# Shaping a minibinder for a Sporocytophaga dehydratase

The target is 3-hydroxyacyl-ACP dehydratase from Sporocytophaga, an enzyme of fatty acid synthesis. Its site combines a helix, exposed strands and nearby loops, and the binder has 90 residues.

Target sequence: MVDKLLYSDDAKTISGLTIKEDNIFSYNGYFREPGLVENMAQTAALRMGYEINRQKSDINGDLKGAPVGYIGAIKGLKIHSLPPIQSELITEVRFENEVMGVLLIKAFCTCNGNAVAECEMKIFVKKD

Starting binder: DVFRRLVDRFERMSPAEKRQFYLEKRDLWQELLDVARANGGELDDFFLRDPDGRVRGLRVRGPNMDNPAVQARLQRLARQLAEHAVVFFN

Co-folded model of the target and the binder:
Amino acid sequence: MVDKLLYSDDAKTISGLTIKEDNIFSYNGYFREPGLVENMAQTAALRMGYEINRQKSDINGDLKGAPVGYIGAIKGLKIHSLPPIQSELITEVRFENEVMGVLLIKAFCTCNGNAVAECEMKIFVKKD
Amino acid sequence: DVFRRLVDRFERMSPAEKRQFYLEKRDLWQELLDVARANGGELDDFFLRDPDGRVRGLRVRGPNMDNPAVQARLQRLARQLAEHAVVFFN
Repeated sequence: MVDKLLYSDDAKTISGLTIKEDNIFSYNGYFREPGLVENMAQTAALRMGYEINRQKSDINGDLKGAPVGYIGAIKGLKIHSLPPIQSELITEVRFENEVMGVLLIKAFCTCNGNAVAECEMKIFVKKD
Repeated sequence: DVFRRLVDRFERMSPAEKRQFYLEKRDLWQELLDVARANGGELDDFFLRDPDGRVRGLRVRGPNMDNPAVQARLQRLARQLAEHAVVFFN
């Protein structure tokens, strides 16, 4: 549920997603709430430094694709609106804390400058 | 541990199985949100799994959230959703 990485540093990661009609989370012309939750979580997982630089490993063909994690907790989930088909969803994740492989993040989704969704999450990420 | 087990299971899935996994995740989330909203609830905390892998359930606040049947349905959905907690990039 993420098309592109727009920005990443130690404090935040920003992703982009073009909402397509055939996306499994799109329904009746809109990207639905379950898709927003997944998008925020996948944006948090993008922060792992190796996935941006993984092009070297993909060129070699030896390593698996993007990293996998899981959602341990979600707090304060608010969905203000749903993005329509053909719109661009912009998601910013800010990293509040990381302790022993557990990321505490705050996520904000916007579409055309309007608030779409927000939450806090704890993400457990596989480290190899 | 639970994290490794969930990740290993997901990584062994075929493309068709991964699509079904996400469809189930979608349906579980949608039902959970719909049940909460229909009962005037706001989701405050989801604890799909804590760091030791235990499912803790969820806390929901709202006027009809003390109803035992509503709570039982929400907790069942949260437990099912915890089995779909894996995040994957496509």

All structures and binding effects here are computed, not measured. Every change is made in the binder, and each mutant is compared with the baseline, the best design so far.

## 1. R4Q, W29L, L48P

Binder R4 has no steady contact, W29 rests on target P34, V37 and I74, and L48 touches target I71 and pairs backbones with G72. Does predicted binding survive these changes intact?

Yes, intact, though the baseline stays. L29 still covers P34 and V37, which may suffice. Proline, lacking a backbone NH, loses the G72 bond at no evident net cost.

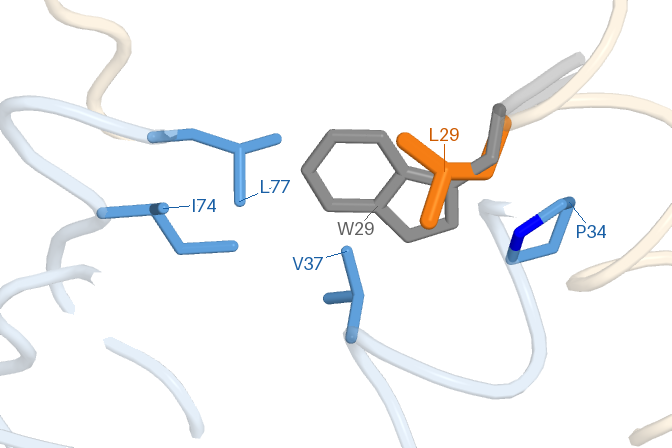
W29L beside target P34, V37, I74 and L77, with the old side chain gray, the new one orange and target residues blue. Only one of the repeated predictions is pictured each time, with dashes for its possible hydrogen bonds; a bond that most other predictions lack is treated as absent in the text.

## 2. F3H, L48P, F89P

Binder F3 lies against target G69, Y70 and F124 through K126, L48 bonds to target G72, and F89 covers a patch including target A45, L46 and A66. Is this mutant predicted to attach better?

No, about as before, and it is set aside. H3 keeps Y70 and F124, P48 touches G72, and P89 keeps A45 and A66. Both phenylalanines seem replaceable here.

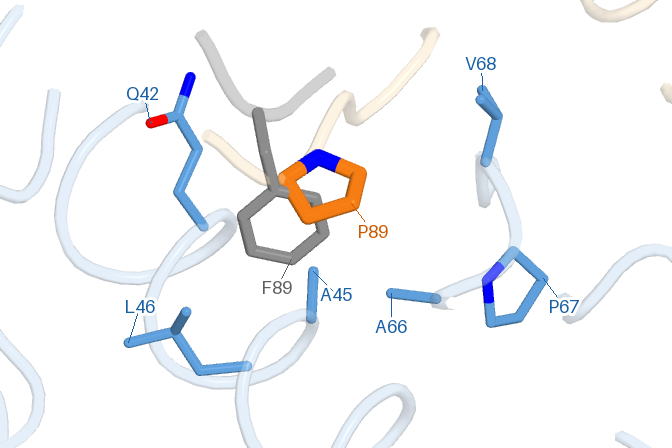
F89P near target Q42, A45, L46 and A66.

## 3. F46N, V87N

Binder F46 lies on target I74 and V87 nestles among target A41, Q42, Y70 and I71, each also forming a backbone hydrogen bond. Do two asparagines make a weaker binder in the model?

Yes, far weaker, with no reliable pose. Polar amides probably suit these largely nonpolar spots poorly, though either change could be responsible.

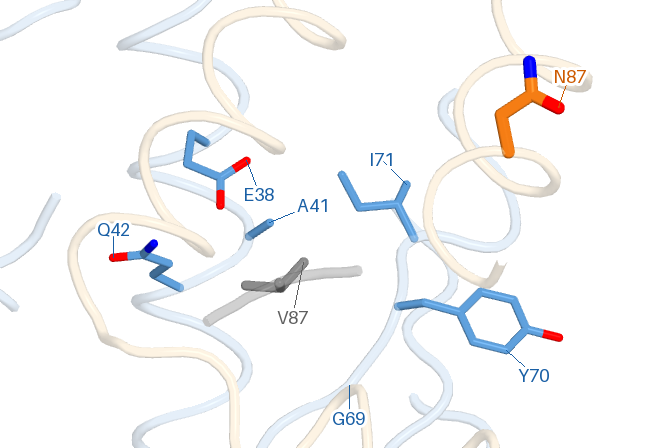
V87N laid onto the earlier pose, near target A41, Q42, Y70 and I71.

## 4. F10Y, L33F, A85M

Binder F10 has no lasting contact, L33 touches target E33, and A85 meets target Y70 and the I71 backbone. Would these changes be a step backward?

No, a predicted step forward, and this becomes the baseline. F33 reaches target L77 and I79, M85 adds packing on I71, and Y10 grazes V68. Binder D44 and D45 gain hydrogen bonds to the L77 and G76 backbone, while L48 loses its G72 bond. Fuller nonpolar coverage plausibly helps, but the credit cannot be divided.

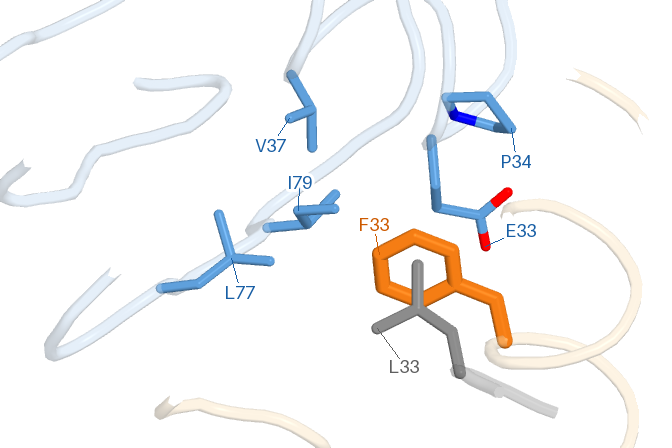
L33F among target E33, P34, V37, L77 and I79.

## 5. V7I, Y22L, F88S

Binder V7 touches target V68, Y22 sits on target I24, F25 and E38 and hydrogen-bonds to E38 and Q42, and F88 brushes target Q42 and V68. Does modelled binding come through unharmed?

Yes, and it improves, giving a new baseline. None of the new residues holds a steady contact. The pose shifts, bringing binder F33 onto target P34 and binder D34 into a salt bridge with target R32, but the contacts do not clearly explain the gain.

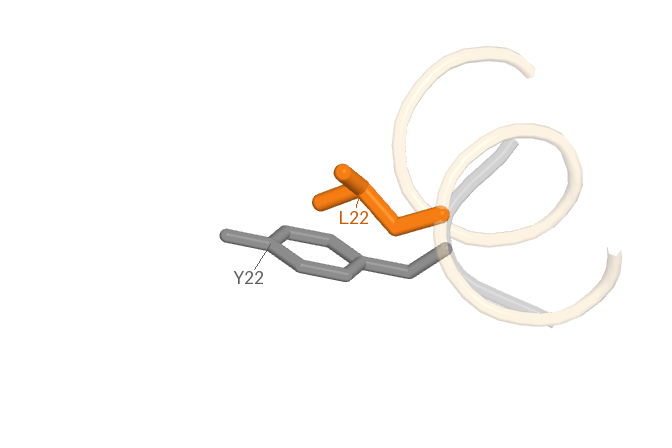
Y22L with the old binder laid onto the new pose, and no target residue close enough to draw.

## 6. D34Q, R37H

Binder D34 forms a salt bridge with target R32, and binder R37 forms one with target E33. Is attachment expected to be better after both change?

No, it is predicted to be far poorer, and no dependable pose emerges. Removing both charge pairs may leave this end of the helix unanchored.

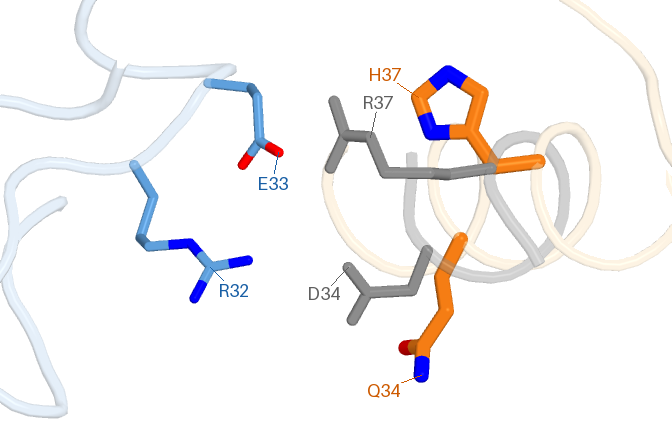
D34Q and R37H beside target R32 and E33.

## 7. R26V, Q30V, L43I

Binder R26 contacts target I24 and F25 and hydrogen-bonds to the I24 backbone, Q30 touches target R32 and P34, and L43 skims target L77. Is the mutant a weaker binder by prediction?

Not weaker, just equivalent, so the baseline holds. In a different pose, V26 touches I24 and F25, V30 meets target F25 and Y27, and I43 still skims L77. Nonpolar contact may offset the lost bond.

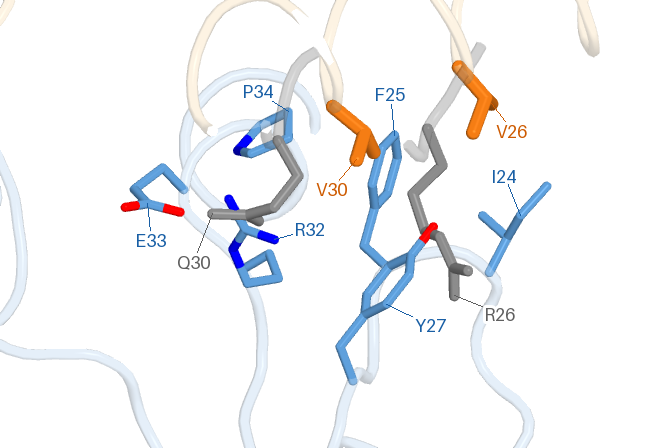
Q30V and R26V near target I24, F25, Y27 and P34.

## 8. R26L, F33W, F46V

Binder R26 holds target I24 and F25, F33 covers target E33, P34 and L77, and F46 lies on target I74 and L77. Would this set the design back?

No, the prediction is more like standing still, and nothing is adopted. The pose shifts and L26 keeps only F25. W33 adds I79, while V46 retains just its backbone bond to I74, so gains and losses may cancel.

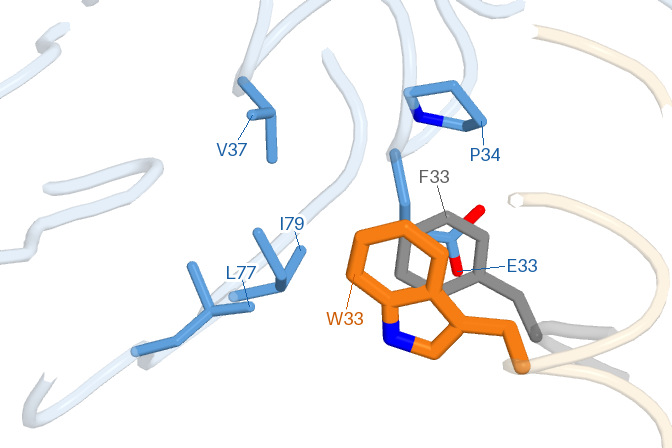
F33W among target E33, P34, V37, L77 and I79.

## 9. R26E, L43V, F46M

Again binder R26 holds target I24 and F25, L43 grazes target L77, and F46 covers I74 and L77. Does predicted binding withstand these changes?

No, it weakens sharply. E26 loses the hydrogen bond but keeps its neighbors, V43 still grazes L77, and M46 trades L77 for V37. These contacts hardly explain so large a fall. One possibility is that glutamate is unwelcome on a face already bearing target E33 and E38.

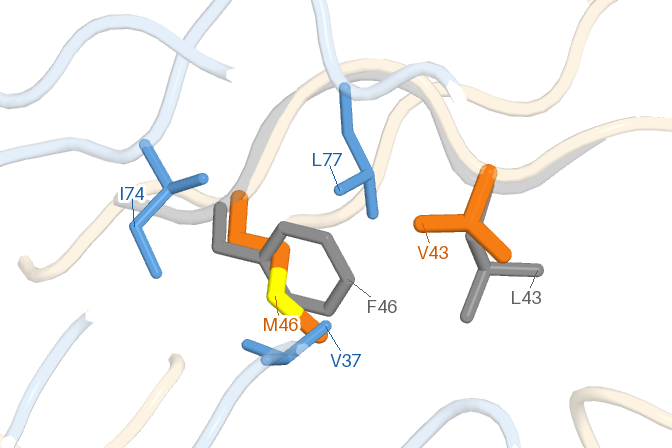
F46M and L43V near target V37, I74 and L77.

## 10. R26M, D44L, F46H

Binder R26 bonds to target I24, D44 pairs backbones with target G76 and L77, and F46 rests on target I74 and L77. Does the model have this mutant attaching better?

No, less well. In a shifted pose, M26 touches F25 and P34, L44 touches L77 without the backbone bonds, and H46 keeps only its bond to I74. A loosened strand pairing may be the cost.

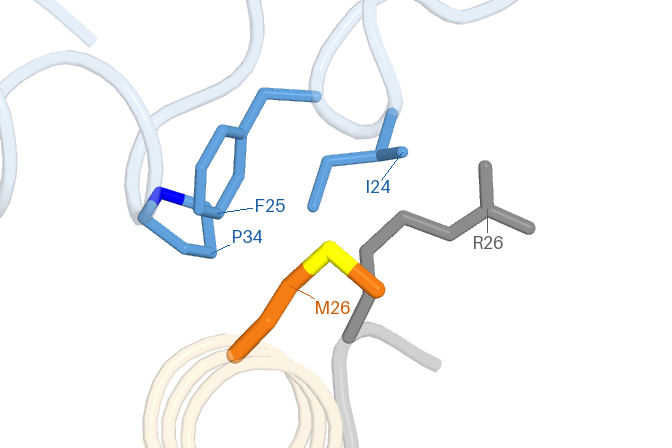
R26M beside target I24, F25 and P34.

## 11. R19P, L43R, L48V

Binder R19 and L43 lightly touch target I24 and L77, respectively, while L48 contacts target I71 and bonds to G72. Is a weaker binder expected?

Yes, a far weaker one, with no trustworthy pose. Position 48 has already tolerated proline, so suspicion falls on the binder's own fold: proline can disrupt the helix at 19, and arginine may fit poorly at 43.

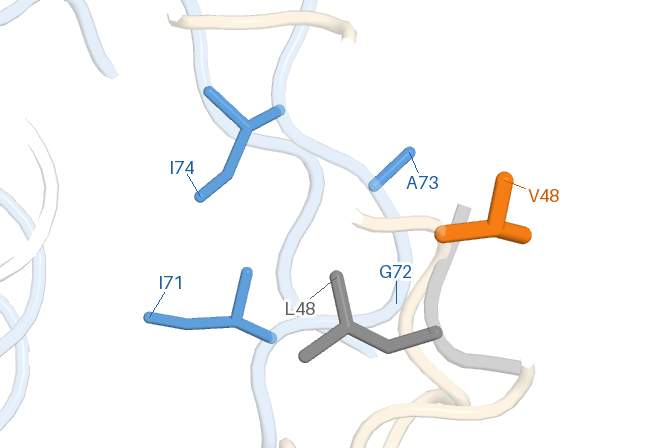
L48V laid onto the earlier pose, near target I71, G72, A73 and I74.

## 12. R26L, D45S, D50S

Binder R26 bonds to target I24, D45 forms a salt bridge with target K75 and a hydrogen bond to G76, and D50 brushes target Y70 and I71. Would this be a backward step?

Yes, predicted binding worsens. The pose shifts, L26 keeps F25, S45 merely touches K75, and S50 has no steady partner. R26L also appears in the neutral mutant 8, so the lost aspartates, especially D45, are likelier causes.

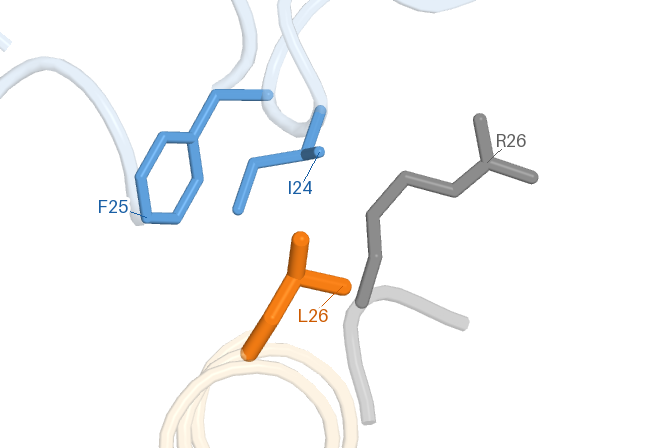
R26L beside target I24 and F25.

## 13. R4Q, F89A

Neither binder R4 nor F89 has a steady target contact in the current baseline. Does computed binding survive their replacement?

Yes, and it improves, so this becomes the baseline. Q4 hydrogen-bonds to the backbone of target K127, and A89 settles on target A45 and L46. As the pose shifts, binder F3, L6 and I7 gain target F124, Y70 and V68, though weaker mutants gain these too. The small alanine may seat more easily, but neither change is tested alone.

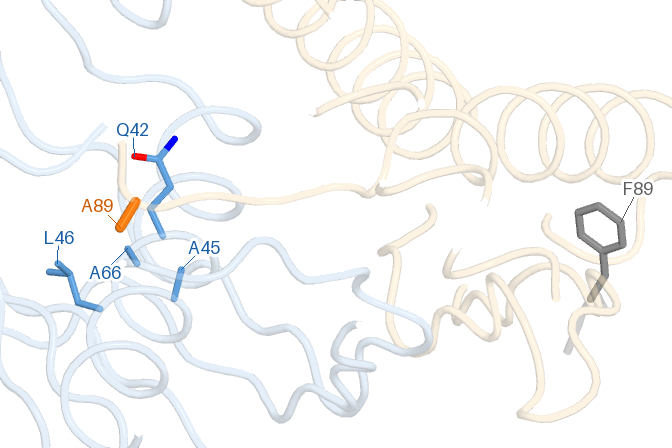
F89A near target Q42, A45, L46 and A66, with the old binder laid onto the new pose.

## 14. R37M, F47L

Binder R37 pairs with target E33 but lies near the like-charged target R32, and F47 rests on target K75. Is tighter attachment predicted?

No, about as before, and the baseline stays. M37 only grazes E33, and L47 grazes target G72 and A73. Losing a repulsion may balance losing the salt bridge, which suggests that this bridge alone does not explain mutant 6.

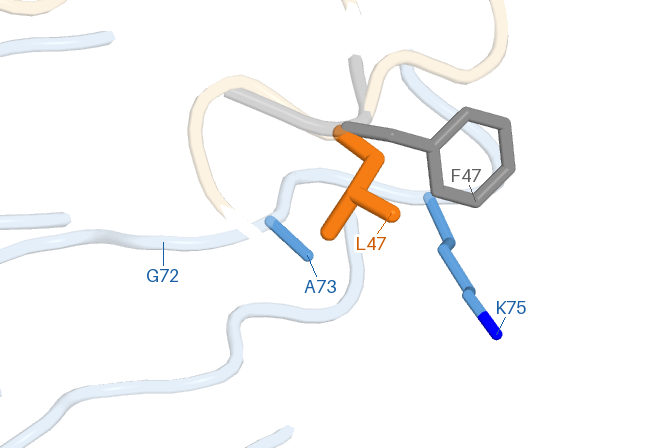
F47L near target G72, A73 and K75.

## 15. F3Y, L22A

Binder F3 sits on target Y70 and F124, and L22 now rests on target I24, F25 and E38. Do these changes make a weaker binder in the model?

Yes, a weaker one. Y3 keeps both partners, but A22 scarcely reaches I24, and binder P51 leaves F124. Alanine is probably too short for this patch, although tyrosine's hydroxyl could also contribute.

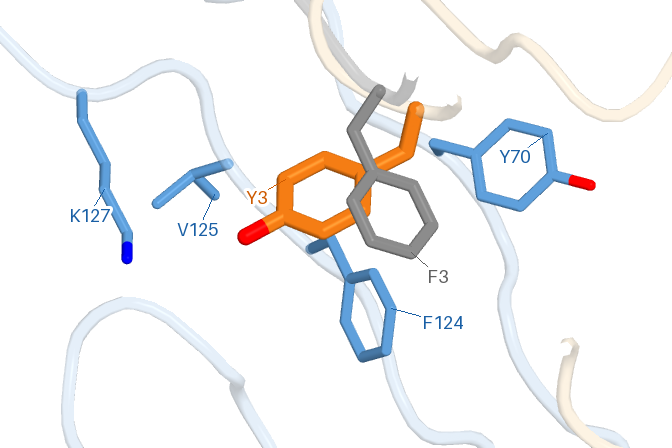
F3Y near target Y70, F124, V125 and K127.

## 16. L22Q, R26I, A82S

Binder L22 covers target I24, F25 and E38, R26 bonds to I24 and touches F25, and the A82 backbone bonds to target Y70. Would this mutant lose ground?

Yes, modelled binding worsens. Q22 makes no steady contact, I26 touches I24 and F25 without the bond, and S82 keeps its bond. Binder L23, F47 and L48 also lose contacts. As in mutant 15, losing leucine at 22 is a plausible cause.

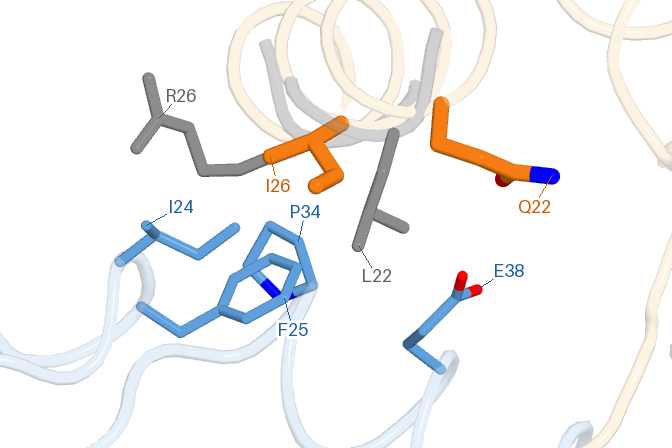
R26I and L22Q near target I24, F25, P34 and E38.

## The resulting design

Mutant 13 is the best overall, with a confidently modelled interface and far better predicted binding than the start. It carries R4Q, V7I, F10Y, Y22L, L33F, A85M, F88S and F89A.

Final binder: DVFQRLIDRYERMSPAEKRQFLLEKRDLWQELFDVARANGGELDDFFLRDPDGRVRGLRVRGPNMDNPAVQARLQRLARQLAEHMVVSAN

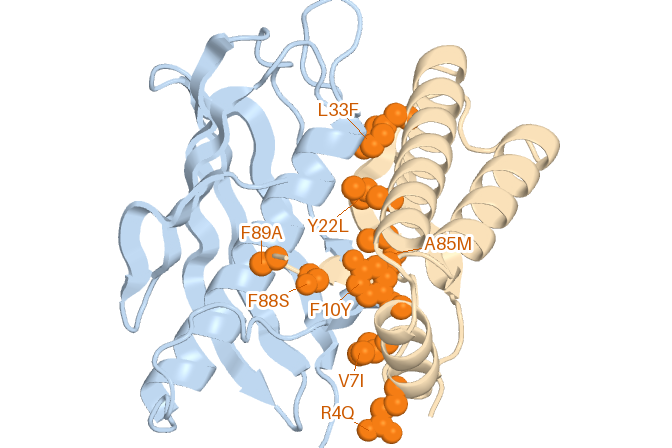
The final complex, with the target pale blue, the binder pale orange and side chains that differ from the start as orange spheres.

## What this target wants

The predictions favor backbone pairing along the target's exposed edge: binder 44, 46, 48, 49, 85 and 87 bond to target residues from G69 to L77. Nonpolar side chains accompany it, with F46 on target I74 and L77, M85 on Y70 and I71, and V87 beside A41.

Elsewhere they favor an aromatic residue at binder 33 toward target L77 and I79, leucine at 22 against I24 and F25, and alanine at 89 against A45 and L46. Binder F3, L6 and I7 cover target F124, Y70 and V68, while Q4 bonds to K127 and D45 lies beside K75.

Because changes come in groups, the warnings apply to combinations. The predictions disfavor asparagines at both 46 and 87, losing both charges at 34 and 37, and mutants that put alanine or glutamine at 22, glutamate at 26, leucine at 44, serines at 45 and 50, or proline at 19 with arginine at 43.